# Tuning a nanobody against a Comamonadaceae GAF domain

A loop glycine, its backbone left accessible by the lack of a side chain, is the landmark of this site on a GAF domain-containing protein from Comamonadaceae.

Target sequence: MRNVLHDLRKNLNMDVIFFSEIRDGKRMFKHVDTKPGCEVIATGGGSRLEESFCQCVLEGRLPQLVHDAAQHIKRAQLPPTPFPVGAHLSAPIVLTNGQVYGTLCCFSMTADPSLTEKDLKKLECVARVAARRIDDRLSKEREATIAQWQLQPIEEDAAKNWGSKLRRT

Starting nanobody: EVQLVESGGGLVQPGRSLTLSCAASGFTSPYTPMGWYRQAPGKQRELVAAIATLRTKYADSVKGRFTISRDNAKNSIYLQMNSLRPEDTALYYCARSQVILDPDEIDYWGQGTQVTVSS

Predicted starting complex, target first:
């Protein structure tokens, strides 16, 4: 994942890209890639969700593609930030069950009128891949928990059939 | 190119229910805000319901009776209309917007589906 974020940030010519988890009204930065000199957020950090542009996008107050955040401050009720934000892109990470796990976002400290819907599409593609991997991980964790509750002879037969049971639904 | 196609309109008696569907094609984002608008004869087009990733919004006149929902796998939104009244008679449009709070930012409209509520 980190190599993908680095390559995407450079391809989009952006200062910061990050993947965050949203949990209990907070966002946690799970992976962050930054241009040298732009280390304004870090992996393992977090913030309150209402203090973020990603919440504005999720609520439909801010577009997913923003060339210049300064043009949206009043209308979108953008929260103050401790660093400048110009261009901003956001894609939600939504699991198969419809749950919003988090967001994949990138921004630059200056405006970027050259950003296009194709650039947003690249970000959304990576967000879908992330969502699929999270779904797969959670599915494997549930299967492992169920297997712990079964005896070994039954477990061998169940292991062979678990994939087909999941596909049935 | 984004295309929006509505279906499910018809003639129904007061108190009955209808479900409207809107299928979207050409979308690059399944979570771009979408909604339902309606226009009665001689009136301006008004918001009925809108849906974003973490928010829904309803006109006061339909709260508790209408429910908007979204199926991302089918690129579709739905409007479940219960307890229909003659005042709900209108041409219903599916719409897409980058921002749920500004109807003037609608970038795509469907052609509309007629709902008529009468005895």
């Amino acid at each position: 994942m980190r190599n993908v974020l680095h390559d995407l940030r450079k391809n989009l010519n952006m200062d910061v890209i990050f993947f965050s988890e949203i949990r209990d009204g907070k966002r946690m930065f799970k992976h962050v890639d930054t241009k040298p000199g732009c280390e304004v957020i870090a992996t393992g950090g977090g913030s309150r969700l209402e203090e973020s542009f990603c919440q504005c996008v999720l609520e439909g107050r801010l577009p997913q593609l923003v060339h210049d955040a300064a043009q949206h401050i009043k209308r979108a009720q953008l929260p103050p930030t401790p660093f400048p934000v110009g261009a901003h892109l956001s894609a939600p990470i939504v699991l198969t069950n419809g749950q919003v796990y988090g967001t994949l976002c990138c921004f630059s400290m200056t405006a970027d009128p050259s950003l296009t819907e194709k650039d947003l599409k690249k970000l959304e593609c990576v967000a879908r891949v992330a969502a699929r991997r999270i779904d797969d991980r959670l599915s494997k964790e549930r299967e492992a928990t169920i297997a712990q509750w079964q005896l070994q002879p039954i477990e061998e037969d169940a292991a062979k059939n678990w994939g087909s049971k999941l596909r049935r639904t | 190119e984004v295309q929006l196609v509505e279906s499910g309109g018809g003639l129904v008696q007061p108190g009955r229910s209808l479900t409207l569907s809107c299928a979207a094609s050409g979308f690059t984002s399944p979570y771009t805000p979408m909604g339902w608008y309606r226009q009665a004869p001689g009136k301006q087009r008004e918001l009925v319901a809108a849906i974003a990733t973490l928010r829904t919004k309803y006109a006061d006149s339909v709260k508790g009776r209408f429910t908007i929902s979204r199926d991302n796998a089918k690129n579709s939104i739905y409007l479940q209309m219960n307890s229909l009244r003659p005042e709900d008679t209108a041409l219903y449009y599916c719409a897409r917007s980058q921002v749920i709070l500004d109807p003037d930012e609608i970038d795509y409209w469907g052609q509309g589906t007629q709902v008529t509520v009468s005895s």

That glycine is target G60, and it shares a backbone hydrogen bond with the nanobody's CDR3. CDR2 lies against target L58 and E59 on the preceding helix, while CDR1 reaches target Q64, P92, V94 and E124. Numbering is sequential along each chain and follows no antibody scheme.

All structures and outcomes here are computed, so experiments could tell a different story. Each mutant is built on, and compared with, the best design so far, called the template.

## 1. T53S+L54F

Combining T53S+L54F in CDR2 gives a large predicted loss. In the template, both residues touch target L58 and form backbone hydrogen bonds with it, and L54 also meets target V100. The mutant cannot be placed reliably. The missing methyl at 53, the added bulk at 54, or both could be responsible.

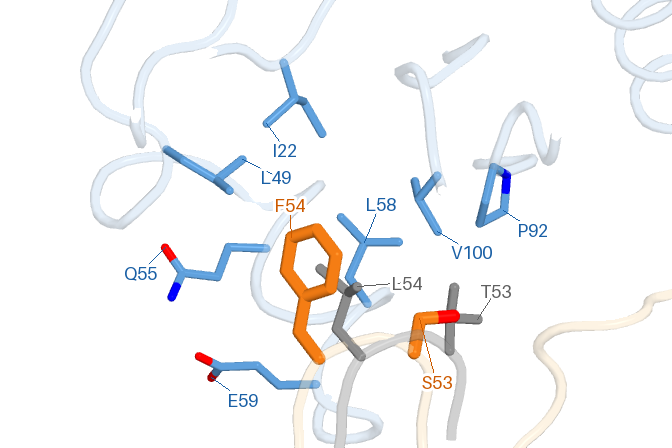
T53S+L54F near target L58, E59 and V100, with old side chains gray, new ones orange and target residues blue. Throughout, dashed lines are the polar contacts of just the one model drawn; only those that persist from model to model count as bonds in the text.

## 2. R55H

Predicted binding is sharply reduced by R55H. This CDR2 arginine rests against target E59, although it also sits near the positive target R61. With histidine, no dependable binding mode emerges. Shorter and mostly neutral, it probably lacks the reach and charge that suit the glutamate.

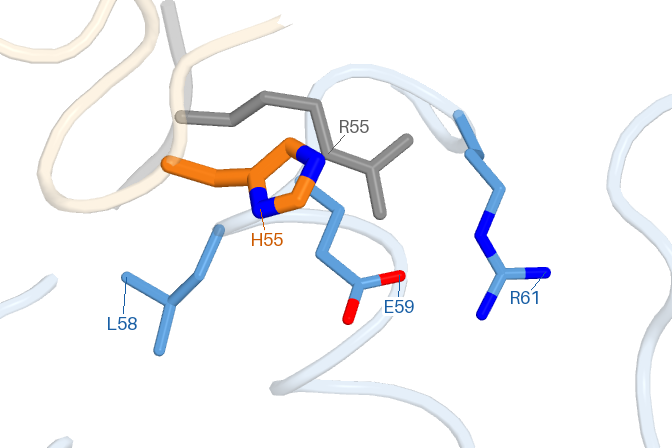
R55H beside target L58, E59 and R61.

## 3. Y31F

Y31F leaves predicted binding about unchanged. Either ring at this CDR1 position lies against the target strand residues P92 and V94, suggesting that the hydroxyl adds little to a largely nonpolar contact. The template keeps tyrosine.

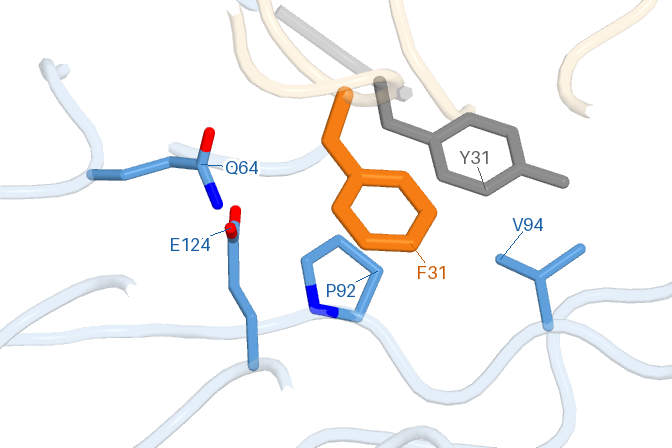
Y31F with target Q64, P92, V94 and E124.

## 4. T28N

The predicted effect of T28N is neutral. In CDR1, threonine only grazes target K121, and asparagine makes no lasting contact. There seems to be little to lose at this edge of the interface, and T28 stays.

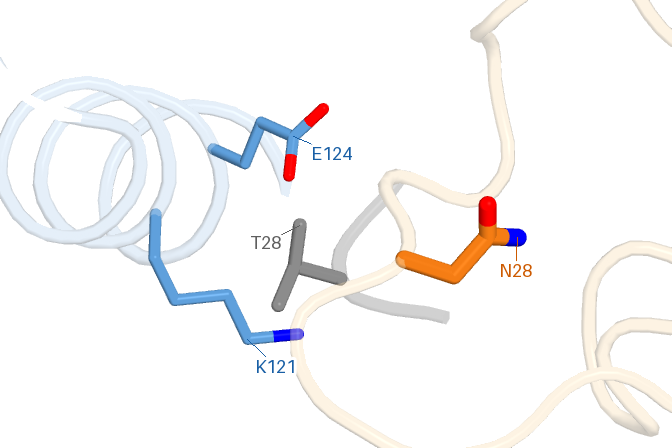
T28N near target K121 and E124.

## 5. L54F

On its own, L54F causes a large predicted loss. Leucine's contacts with target L58 and V100 give way to an uncertain placement, perhaps because the rigid ring does not fit while the backbones stay paired. This mutation is enough to account for mutant 1, though the effect of T53S alone remains unknown.

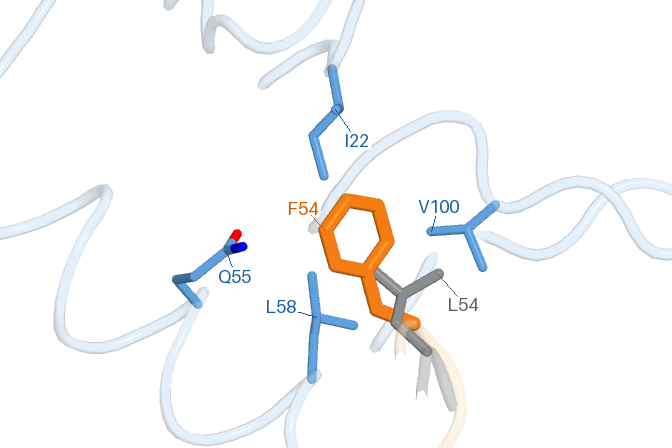
L54F among target I22, Q55, L58 and V100.

## 6. Q98N+I100Y

For Q98N+I100Y in CDR3, the predicted effect is strongly negative. Binder Q98 normally leans on target P63, while binder I100 covers target G60 and hydrogen-bonds to its backbone. The mutant yields no trustworthy complex, and the effects of shortening one side chain and enlarging the other cannot be separated.

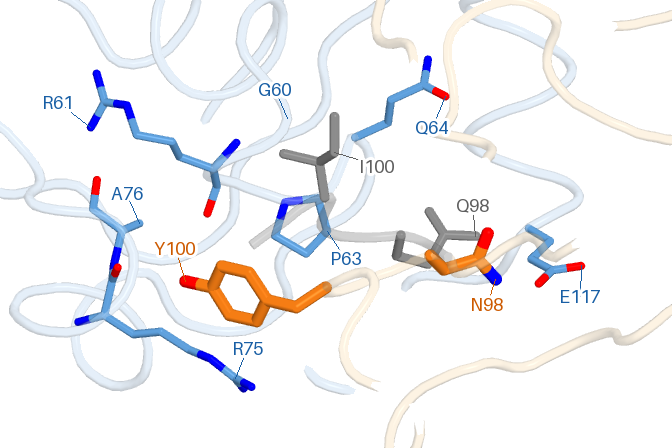
Q98N+I100Y overlaid on the template's pose, near target G60, R61 and P63.

## 7. I100S

I100S greatly reduces predicted binding. Serine could in principle keep the backbone hydrogen bond to target G60, yet the nanobody's position becomes uncertain. Isoleucine's branched, nonpolar side chain may shelter that bond and help shape CDR3.

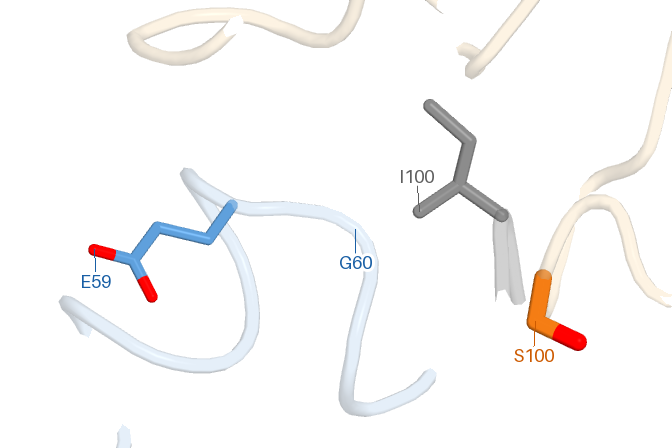
I100S beside target E59 and G60.

## 8. L54H

A large predicted loss follows from L54H. Where leucine fits against target L58 and V100, histidine gives no convincing arrangement. Polarity may contribute, but nonpolar phenylalanine also fares badly, so the flat ring is the likelier shared problem.

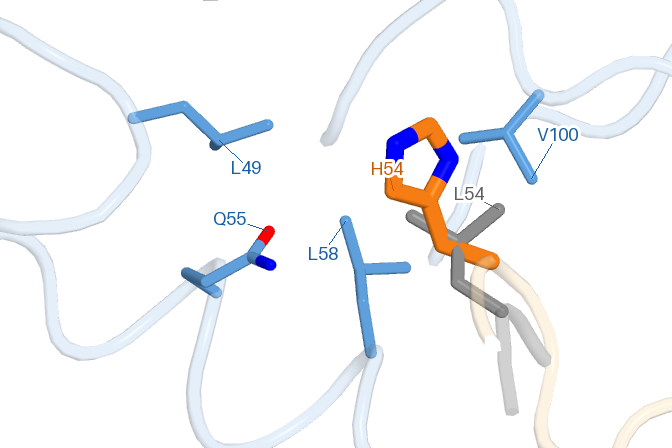
L54H among target L49, Q55, L58 and V100.

## 9. V99G

With V99G, predicted binding falls steeply. This CDR3 valine sits against the target loop at R61 and P63, and without it the complex is poorly defined. Glycine removes the contact surface and probably makes CDR3 more flexible as well.

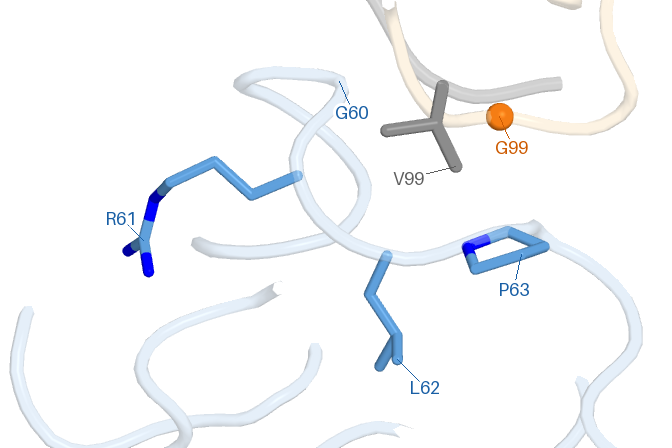
V99G facing target G60, R61, L62 and P63.

## 10. T32S

T32S brings a predicted gain and becomes the template. Threonine and serine at this CDR1 position both just brush target Q64. The mutation removes a methyl group and keeps the hydroxyl, but the contacts do not explain why that helps.

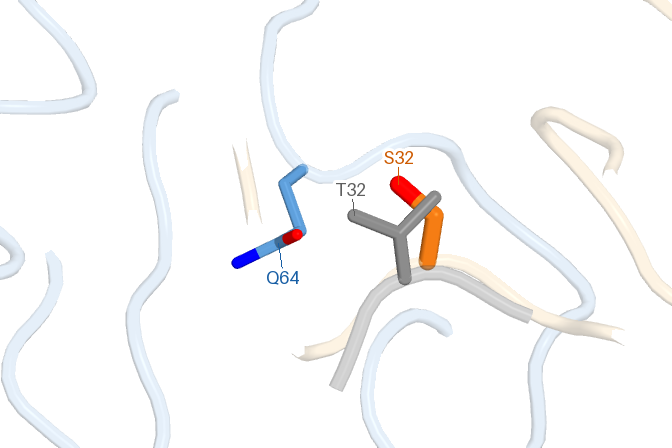
T32S next to target Q64.

## 11. V99Y+I100T

The predicted effect of V99Y+I100T is heavily negative. In the template, V99 nestles against target R61, L62 and P63, and I100 against target G60. The mutant has no reliable placement. Tyrosine may crowd the target loop, and threonine may be too small and polar to replace isoleucine, but neither is tested alone.

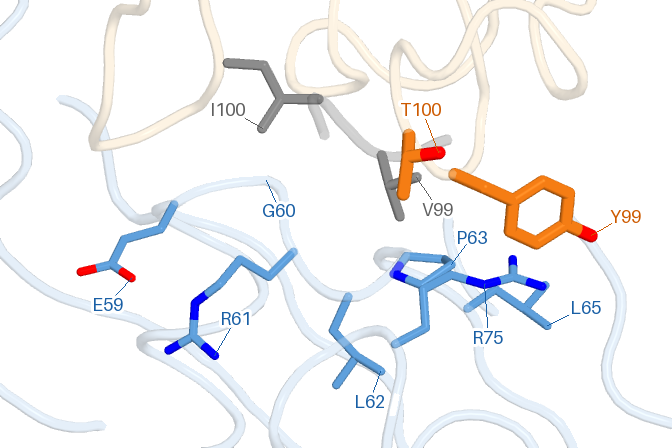
V99Y+I100T overlaid on the template's pose, by target G60, R61, L62 and P63.

## 12. S32K

Predicted binding is improved by S32K, which is carried forward. Lysine keeps the faint contact with target Q64 and extends to skim the target helix at E117 and L120. Bringing a positive charge toward E117 plausibly helps, although the contact is only light in this model.

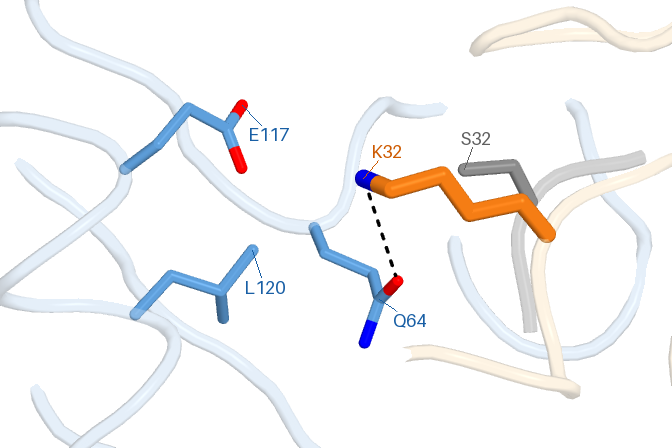
S32K with target Q64, E117 and L120.

## 13. S29N

S29N produces a large predicted loss. Like serine, asparagine at this CDR1 position hydrogen-bonds to target Q64 and E124, and it also presses against E124. Elsewhere, binder R55 comes close to the like-charged target R61. The larger residue may shift the nanobody unfavorably, but the contacts alone hardly explain so big a drop.

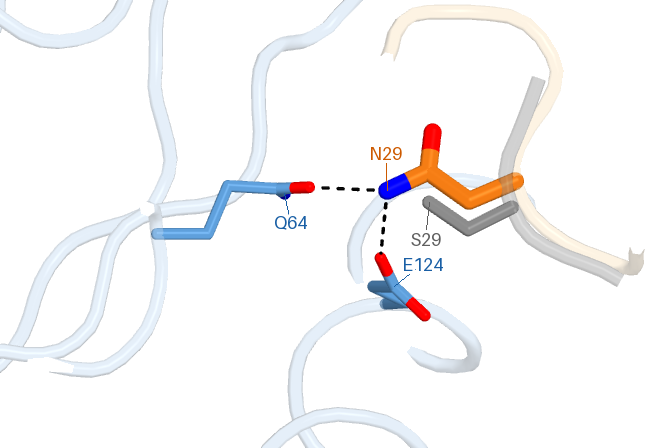
S29N alongside target Q64 and E124.

## 14. K32Y+L54Y

Predicted binding is much reduced with K32Y+L54Y. The mutations replace a lysine near target E117 and the leucine against target L58 and V100, leaving no credible docking. Given the other rings tried at 54, L54Y is the stronger suspect, though K32Y may contribute.

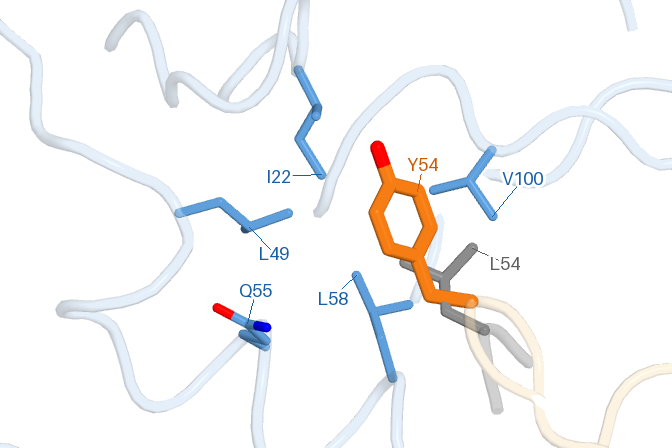
L54Y among target I22, L49, Q55, L58 and V100.

## 15. L101R+P103D

L101R+P103D has a positive predicted effect, and both mutations join the template. Neither original CDR3 residue holds a steady contact with the target, and nor does D103. R101 now lies against target R75 despite their shared charge, as arginines can when their flat ends stack.

Meanwhile, binder D102 loses its salt bridge to target R75, and binder R55 gains a hydrogen bond to the backbone of target E59. The benefit may come from this wider rearrangement, and it cannot be assigned to either mutation.

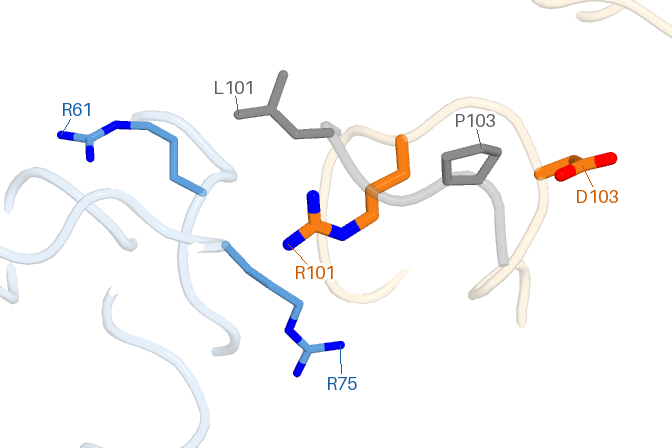
L101R+P103D near target R61 and R75.

## 16. I100Q

I100Q leads to a large predicted loss. The template's isoleucine still pairs its backbone with target G60, whereas the glutamine mutant cannot be positioned with confidence. Both a small and a longer polar residue fare badly, which suggests that nonpolar character or isoleucine's particular shape matters.

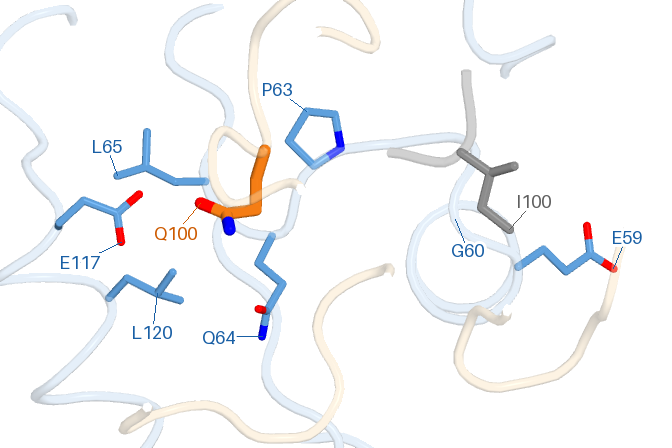
I100Q overlaid on the template's pose, with target E59, G60, P63 and Q64.

## 17. L54I

Predicted binding holds roughly steady with L54I. Isoleucine preserves the backbone hydrogen bond to target L58 and the contacts with target L58 and V100, and it also meets target E59. An aliphatic side chain of the same size apparently serves equally well. The template retains leucine.

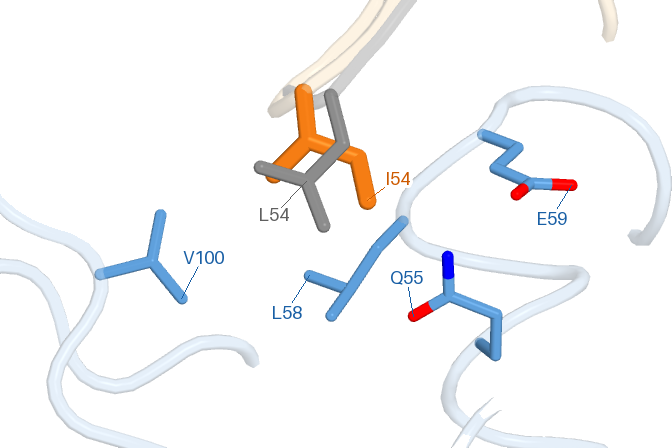
L54I among target Q55, L58, E59 and V100.

## 18. R55K

R55K makes no appreciable difference to predicted binding, so arginine stays. Lysine still rests against target E59 but drops the hydrogen bond to its backbone. Taken with R55H, this suggests that a long, positive side chain matters more than that particular bond.

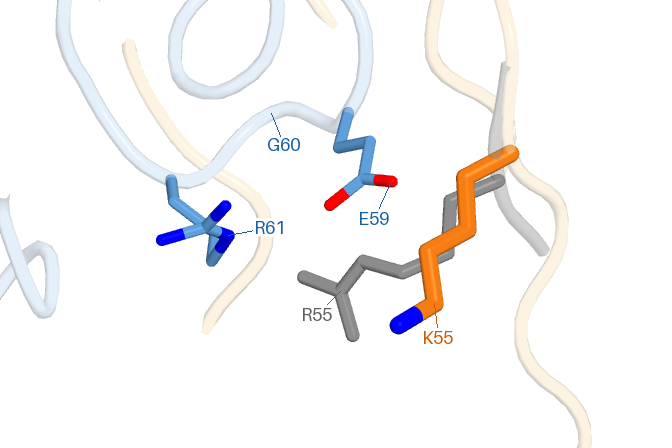
R55K beside target E59, G60 and R61.

## The resulting design and what the target wants

The best design overall is mutant 15, which carries T32K+L101R+P103D relative to the start.

Final sequence: EVQLVESGGGLVQPGRSLTLSCAASGFTSPYKPMGWYRQAPGKQRELVAAIATLRTKYADSVKGRFTISRDNAKNSIYLQMNSLRPEDTALYYCARSQVIRDDDEIDYWGQGTQVTVSS

Its predicted binding is greatly improved over the start, with moderate confidence in the modelled interface. In this final model, binder K32 forms a salt bridge with target E117, binder E105 forms one with target R75, and binder A52 touches target E59.

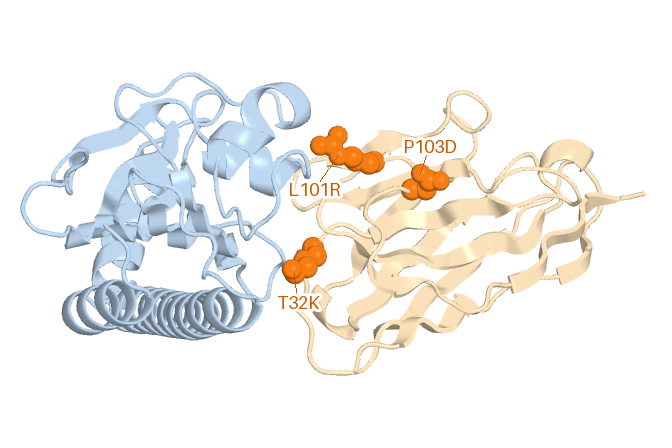
The whole final complex, with the target pale blue, the binder pale orange and the side chains of T32K+L101R+P103D as orange spheres.

The predictions favor a binder that pairs its backbone with target L58 and G60 and supports those bonds with branched, nonpolar side chains. That means leucine or isoleucine at binder 54, valine at 99 against the target loop, and isoleucine at 100.

Around that core, they favor arginine or lysine at binder 55 beside target E59, a small serine at 29 for target Q64 and E124, and tyrosine or phenylalanine at 31 over target P92 and V94. The room for predicted gains lies at the rim, with lysine at binder 32 and the R101 and D103 pair taken together.

They argue against rings at binder 54, histidine at 55, glycine at 99, polar replacements at 100 and asparagine at 29.